Substitutions in a minibinder against a DUF2493 domain-containing protein

The target was a DUF2493 domain-containing protein from Alcanivoracaceae, or possibly one domain of it: MDSNRVLICGGEAGGSPHACLKALGQLLSLRKIDVALIHGGHPHAETAQRWAVSNGIDHIVYALNVRRHGDNAWRHLNRLLIEHGNPDGIVALNGGQGIDHLLRLAVREGIPVWKPYGSKVTDL

The starting design was an 82-residue minibinder: MVEVDVAQRQNAKGEKSYIIIVEVDGKLIPLEIPEDEFPVEKPSSNGRKRVGVYRVPIDGKRYVEVEIEPVDPPYPKAYLRL

Here is the predicted structure of the unmutated complex.
């Protein structure tokens, strides 16, 4: 299979874009990305988009649409990312509104998740 | 008119497109429209608008029509037509 679709999501409000870029650089060193799917509601969406442009990566930005969906906007955006985006894998930075729901969808759909800054204390 | 979701794509060659996502009977049905085919300004009673009407097939025999306008935010807005 030659297609690798990677969903980029997460990030803490006020967080440094350097952490995002470092994780994305590590991802590129390990595998080719055919399509980057960008969670437009999370803090580093613009950084991820600029990164994809700079690296010539096909990418889709899915915007948060509160006007249409009201209180369900975050869950609906997560649904679009999974159902239309159809990711083969997810890179989840720490934090981000609605991330727990997105990762629950990922588990349900059998989509692997990489958390480059997640806790792995037992794996020292 | 009912507003529908729009996503933005840019491919590896730098070509931009918009993805109109319509929900029918709980199913998401996408239509991708290249930026250079999107939208054309038309005169109207309320001034000029960039408008395009696109068919989104839903089951091989039926379709819905989506009307697309450049409005706020800087993304175009898309609406389901009757």

Every structure and binding outcome here was a computational estimate, and none was measured.

The site comprised a target strand from His59 to Tyr62, its flanking loops, and nearby helical residues including Arg67, Arg68, His69, His76, Arg79, Leu80 and His84. The binder's first strand paired with that strand, backbone to backbone, while its second and third strands reached toward the helical surface. Each new design was made from the working design, meaning the best so far, and compared with it.

Design 1. Pro30Asp replaced a proline in the binder's third strand that had rested against target His84. The predicted interface was more stable, and this became the working design. Asp30 kept the contact and added a hydrogen bond to His84, while binder Ile21 gained contact with target Tyr62 and binder Leu28 with target His84. A carboxylate can accept a hydrogen bond from histidine, which proline's side chain cannot, and that plausibly contributed to the gain.

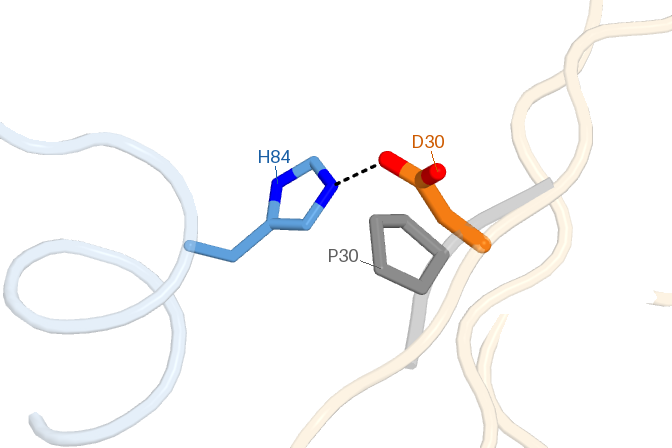
Pro30Asp is shown beside target His84, with the old side chain in gray, the new one in orange and the target in blue. Dashes in these pictures mark polar contacts in a single prediction; the text follows the consensus of the predictions, so the two can differ.

Design 2. Gln8Lys came with Ala12Ser. Binder Gln8 had paired through its backbone with target Val61, and Ala12, in a loop, had only grazed target Gly56 and Asp58. Predicted affinity showed no real departure from the working design, which was retained. Both new residues repeated the old contacts, probably because neither side chain contributed much to them.

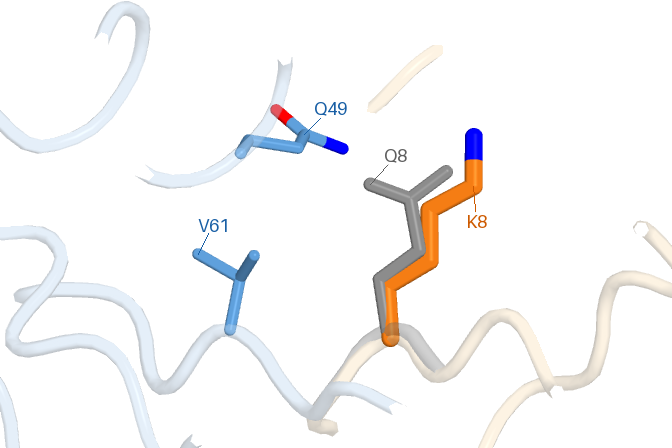
Gln8Lys is shown with target Gln49 and Val61.

Design 3. Gln10Ala shortened a first-strand residue that had lain against target His59 and made backbone hydrogen bonds with it. The modelled complex stayed about as strong as before, and the substitution was not kept. Ala10 preserved only the backbone-to-backbone bond, suggesting that strand pairing was what mattered here.

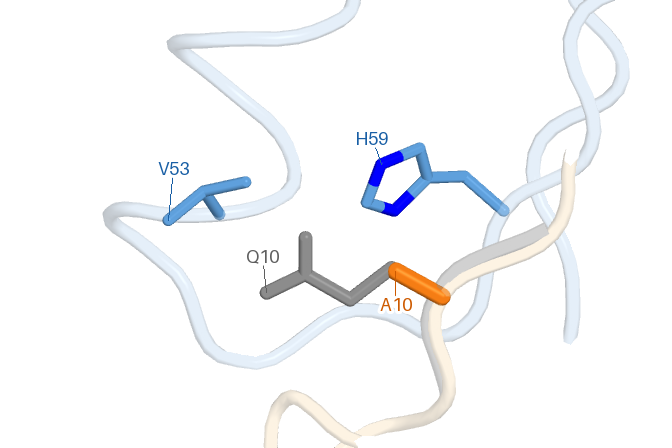
Gln10Ala is shown with target Val53 and His59.

Design 4. Arg9Met was combined with Ala12Val. Binder Arg9 had formed a salt bridge with target Asp58 and leaned on Ile60, while Ala12 had skimmed the target loop. For this variant, predicted binding deteriorated. Met9 still touched Ile60, and Val12 reached target Gly56 and Ile57, with a backbone hydrogen bond to Asp58. However, the salt bridge disappeared, along with a hydrogen bond between binder Gln10 and target His59 and the contact of binder Ile21 with target Tyr62. Losing the charge pair was a plausible cause, though neither substitution was tried alone.

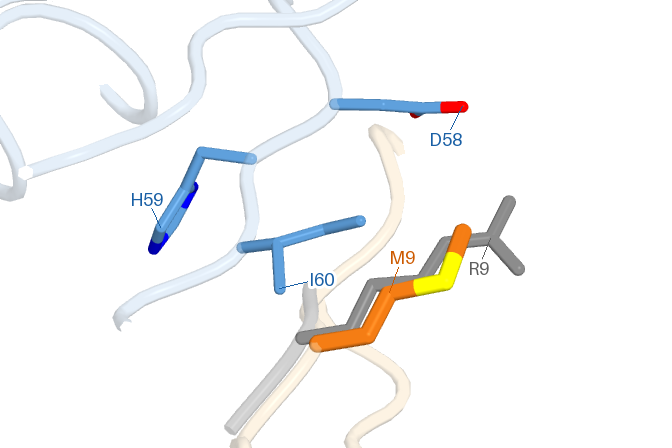
Arg9Met is shown with target Asp58, His59 and Ile60.

Design 5. Ile19Arg changed a second-strand residue that had nestled against target Ile60. It seemed to leave the computed affinity lower. Arg19 made only glancing contact with target Ile60 and His84. Binder Ile21 also lost target Tyr62, and binder Glu23 lost its salt bridge to target Arg79. A long, charged side chain was probably a poor partner for the nonpolar Ile60.

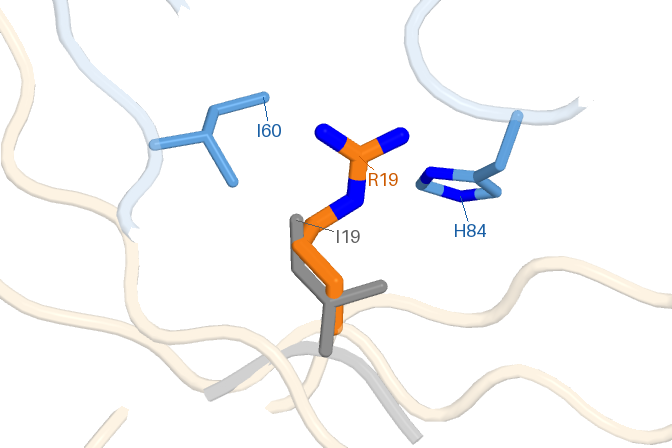
Ile19Arg is shown with target Ile60 and His84.

Design 6. Gln8Lys and Gln10Thr altered the residues paired with target Val61 and His59, respectively. Predicted binding held, and the working design stayed as it was. The strand pairing survived, and Thr10 still lay against His59, consistent with both positions acting mainly through their backbones.

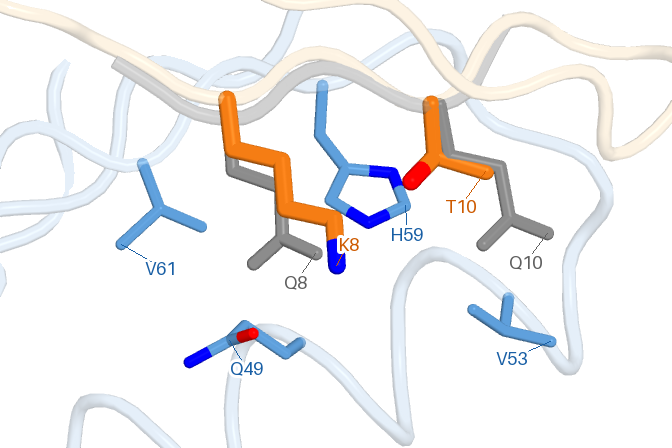
Gln10Thr and Gln8Lys are shown with target Gln49, Val53, His59 and Val61.

Design 7. Gln8Glu and Gln10Asn changed the same partners of target Val61 and His59. The modelled interface was about as stable as before, and neither was carried forward. The backbones again paired, and Asn10 stayed against His59. Position 8 had now accepted either charge, so its charge apparently mattered little.

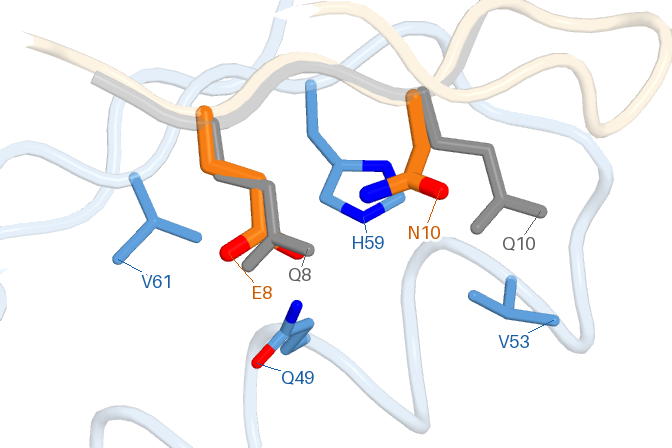
Gln10Asn and Gln8Glu are shown with target Gln49, Val53, His59 and Val61.

Design 8. Ile21Val accompanied Asp30Arg. In the binder's second strand, Ile21 had touched target Tyr62 and His84, while Asp30 had hydrogen-bonded to His84. Predicted affinity declined from that of the working design. Val21 contacted target Leu80 and His84 but missed Tyr62, and Arg30 lay against His84 without the hydrogen bond. Either loss, or both, could have been responsible.

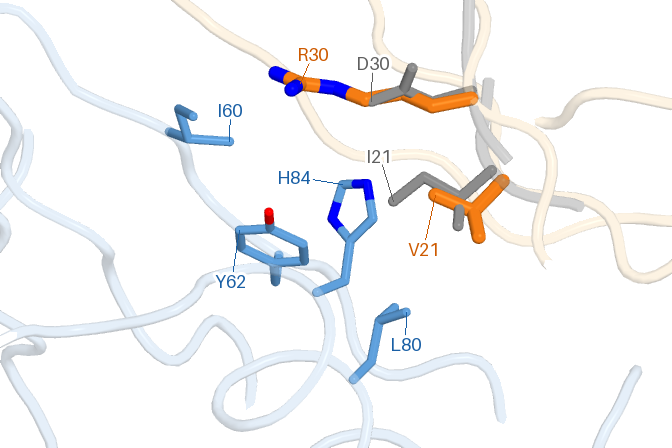
Ile21Val and Asp30Arg are shown with target Ile60, Tyr62, Leu80 and His84.

Design 9. Ala12His enlarged the loop residue that had brushed target Gly56 and Asp58. The complex was predicted to remain about as strong, and alanine was retained. His12 made the same faint contacts, suggesting that even a ring found little to grip at this edge of the site.

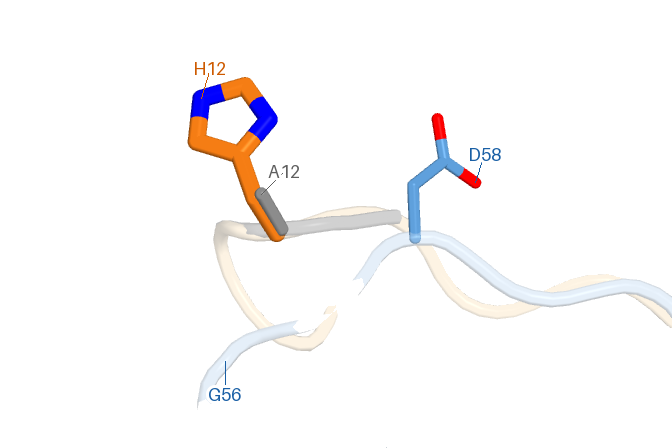
Ala12His is shown with target Gly56 and Asp58.

Design 10. Ile19Gln put a neutral, polar side chain where isoleucine had met target Ile60. Binding of this variant was expected to deteriorate. Gln19 touched target His84 instead of Ile60. Since glutamine carries no charge, this suggested that lost hydrophobic contact was the problem it shared with arginine.

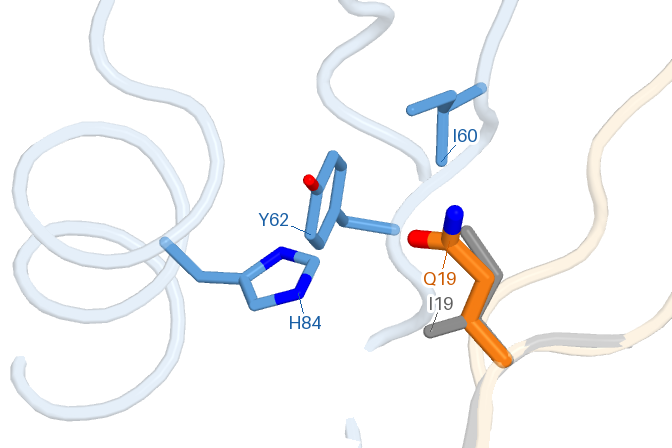
Ile19Gln is shown with target Ile60, Tyr62 and His84.

Design 11. Ile19Ser came with Ile21Phe. Binder Ile19 had covered target Ile60, and Ile21 had met target Tyr62 and His84. Together the substitutions appeared to lower the predicted affinity. Ser19 had no lasting target contact, although Phe21 reached Tyr62, Leu80 and His84. The binder's first strand gained backbone hydrogen bonds to target Ala63 and Asn65, but lost one to His59 as well as the salt bridge to Asp58. Losing Ile60 again offered a likely explanation, though phenylalanine's own effect remained unknown.

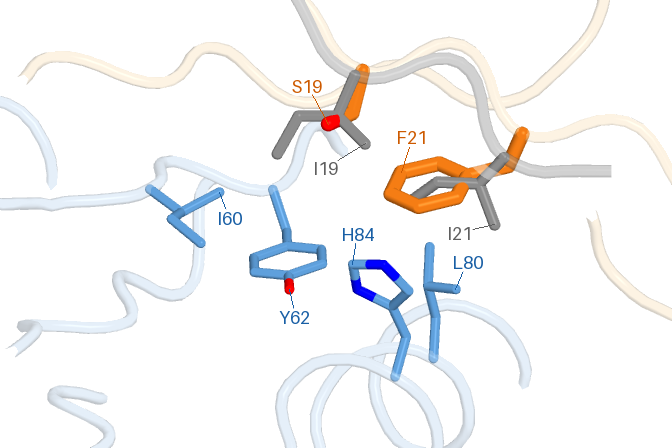
Ile21Phe and Ile19Ser are shown with target Ile60, Tyr62, Leu80 and His84.

Design 12. Ala7Thr and Gln8Trp enlarged neighbouring first-strand residues. Ala7 had sat against target Tyr62, and Gln8 had paired with target Val61. Predicted binding worsened. Both contacts persisted and Trp8 reached target Gln49, but binder Ile21 lost Tyr62. The branched threonine may have disturbed the fit around that tyrosine, although the contacts did not establish which substitution was at fault.

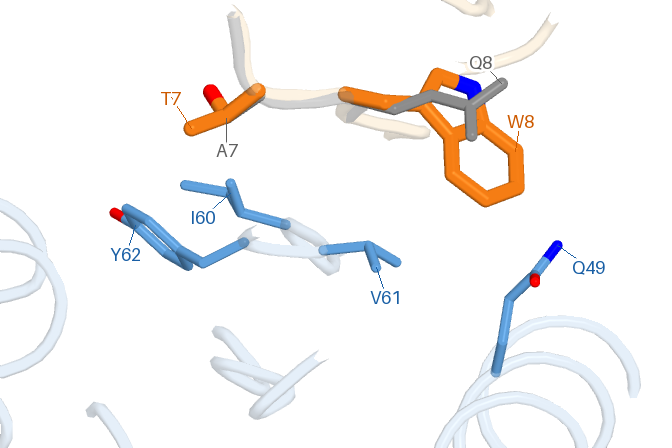
Gln8Trp and Ala7Thr are shown with target Gln49, Ile60, Val61 and Tyr62.

Design 13. Asp5Asn was paired with Arg9Glu, both in the first strand. Asp5 had hydrogen-bonded to target His69 and His76 and touched Leu80, while Arg9 had made its salt bridge to target Asp58. The modelled interface was less stable. Asn5 kept only Leu80, and Glu9 only target Ile60. New hydrogen bonds from binder Gln8 to target Gln49 and from binder Ala12 to target Asp58 did not make up the difference. Losing the histidine bonds and placing an acid near Asp58 were both plausible costs, but could not be separated.

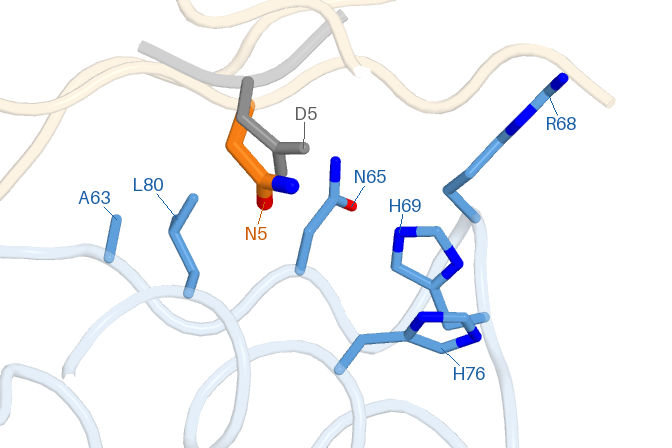
Asp5Asn is shown with target Ala63, Asn65, Arg68, His69, His76 and Leu80.

Design 14. Asp30Ile exchanged the hydrogen-bonding partner of target His84 for a nonpolar residue. Computed affinity fell below that of the working design. Ile30 touched His84 without a hydrogen bond, binder Ile21 lost target Tyr62, and binder Glu23 lost its salt bridge to target Arg79. Alongside proline and arginine, this suggested that merely touching His84 was worth less than bonding to it.

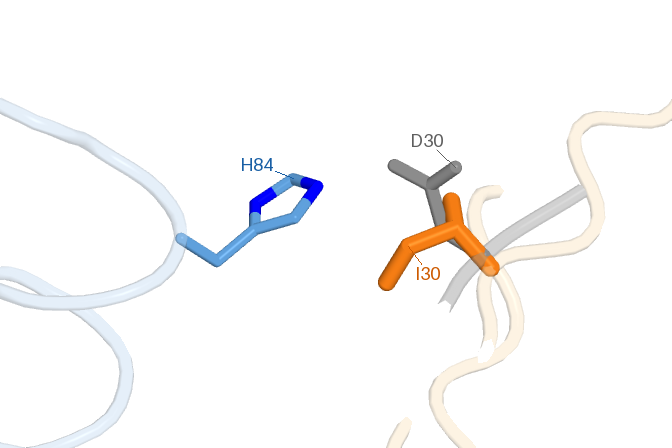
Asp30Ile is shown with target His84.

Design 15. Gln10Ser placed a small polar residue where glutamine had lain alongside target His59. The modelled complex kept about the same strength, so the working design was unchanged. Ser10 retained the backbone pairing and contact with His59, probably all this position needed. Binder Ile21 lost target Tyr62 here too, so that loss alone was unlikely to explain the earlier declines.

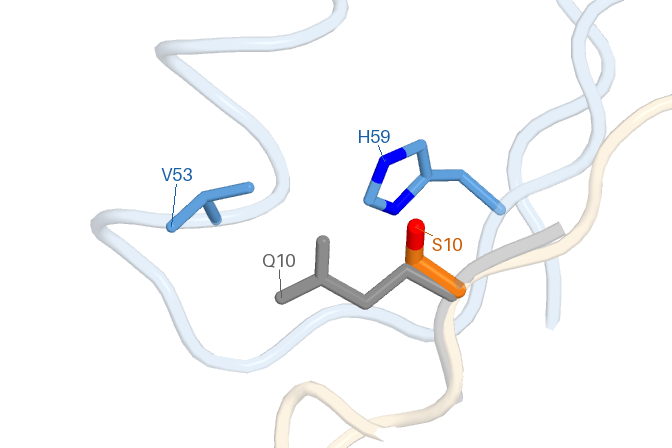
Gln10Ser is shown with target Val53 and His59.

Design 16. Gln8Lys was combined with Lys77Arg. Binder Gln8 had paired with target Val61, and Lys77, in the sixth strand, had sat near the likewise positive target Arg67. Predicted binding improved, and both substitutions entered the working design. Lys8 kept the pairing, while Arg77 made no consistent target contact. Binder Pro73 gained contact with target Ala63, and binder Ile21 lost target Tyr62. Earlier designs containing Gln8Lys had changed little, which hinted at position 77, though Lys77Arg was never tried alone. Arginine is also positive, so any relief of repulsion presumably came from its placement.

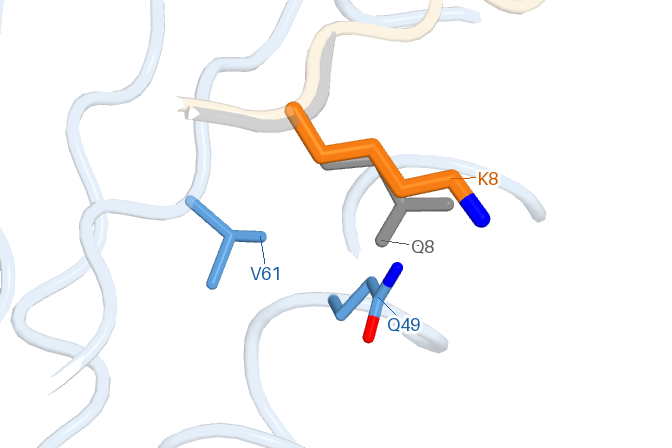
Gln8Lys is shown with target Gln49 and Val61.

The best design overall was design 16, carrying Gln8Lys, Pro30Asp and Lys77Arg. Its predicted binding was far better than that of the start, and its interface was modelled with confidence.

Its sequence was: MVEVDVAKRQNAKGEKSYIIIVEVDGKLIDLEIPEDEFPVEKPSSNGRKRVGVYRVPIDGKRYVEVEIEPVDPPYPRAYLRL

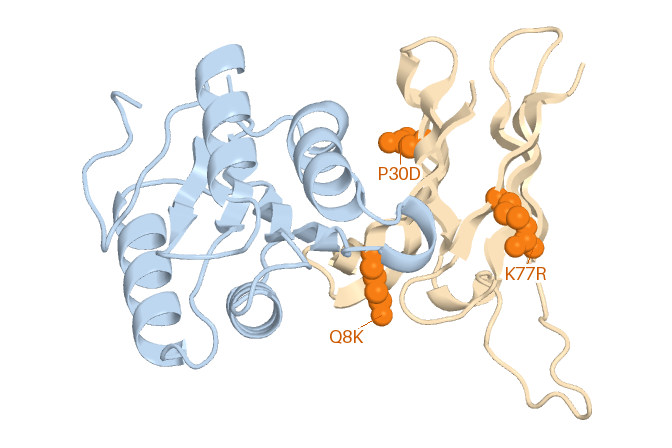
The whole final complex is shown with the target in pale blue, the binder in pale orange and the side chains that differ from the start as orange spheres.

Against this target, the predictions favored a binder strand paired with target His59 and Val61. Binder positions 8 and 10 supplied that pairing through their backbones and tolerated several side chains. Beside it, they favored hydrophobic Ile19 against target Ile60 and a hydrogen-bond acceptor, Asp30, at target His84.

With less certainty, because the evidence came from combined substitutions, they favored acidic Asp5 at target His69 and His76, small Ala7 at target Tyr62, positive Arg9 opposite target Asp58, nonpolar Ile21 near target Leu80 and His84, and Arg77 clear of target Arg67. What the predictions most clearly advised against was a polar or charged residue at binder position 19 and loss of the hydrogen bond at position 30. More tentatively, they disfavored giving up the original charges at positions 5 and 9, or adding bulk at positions 7 and 8 together.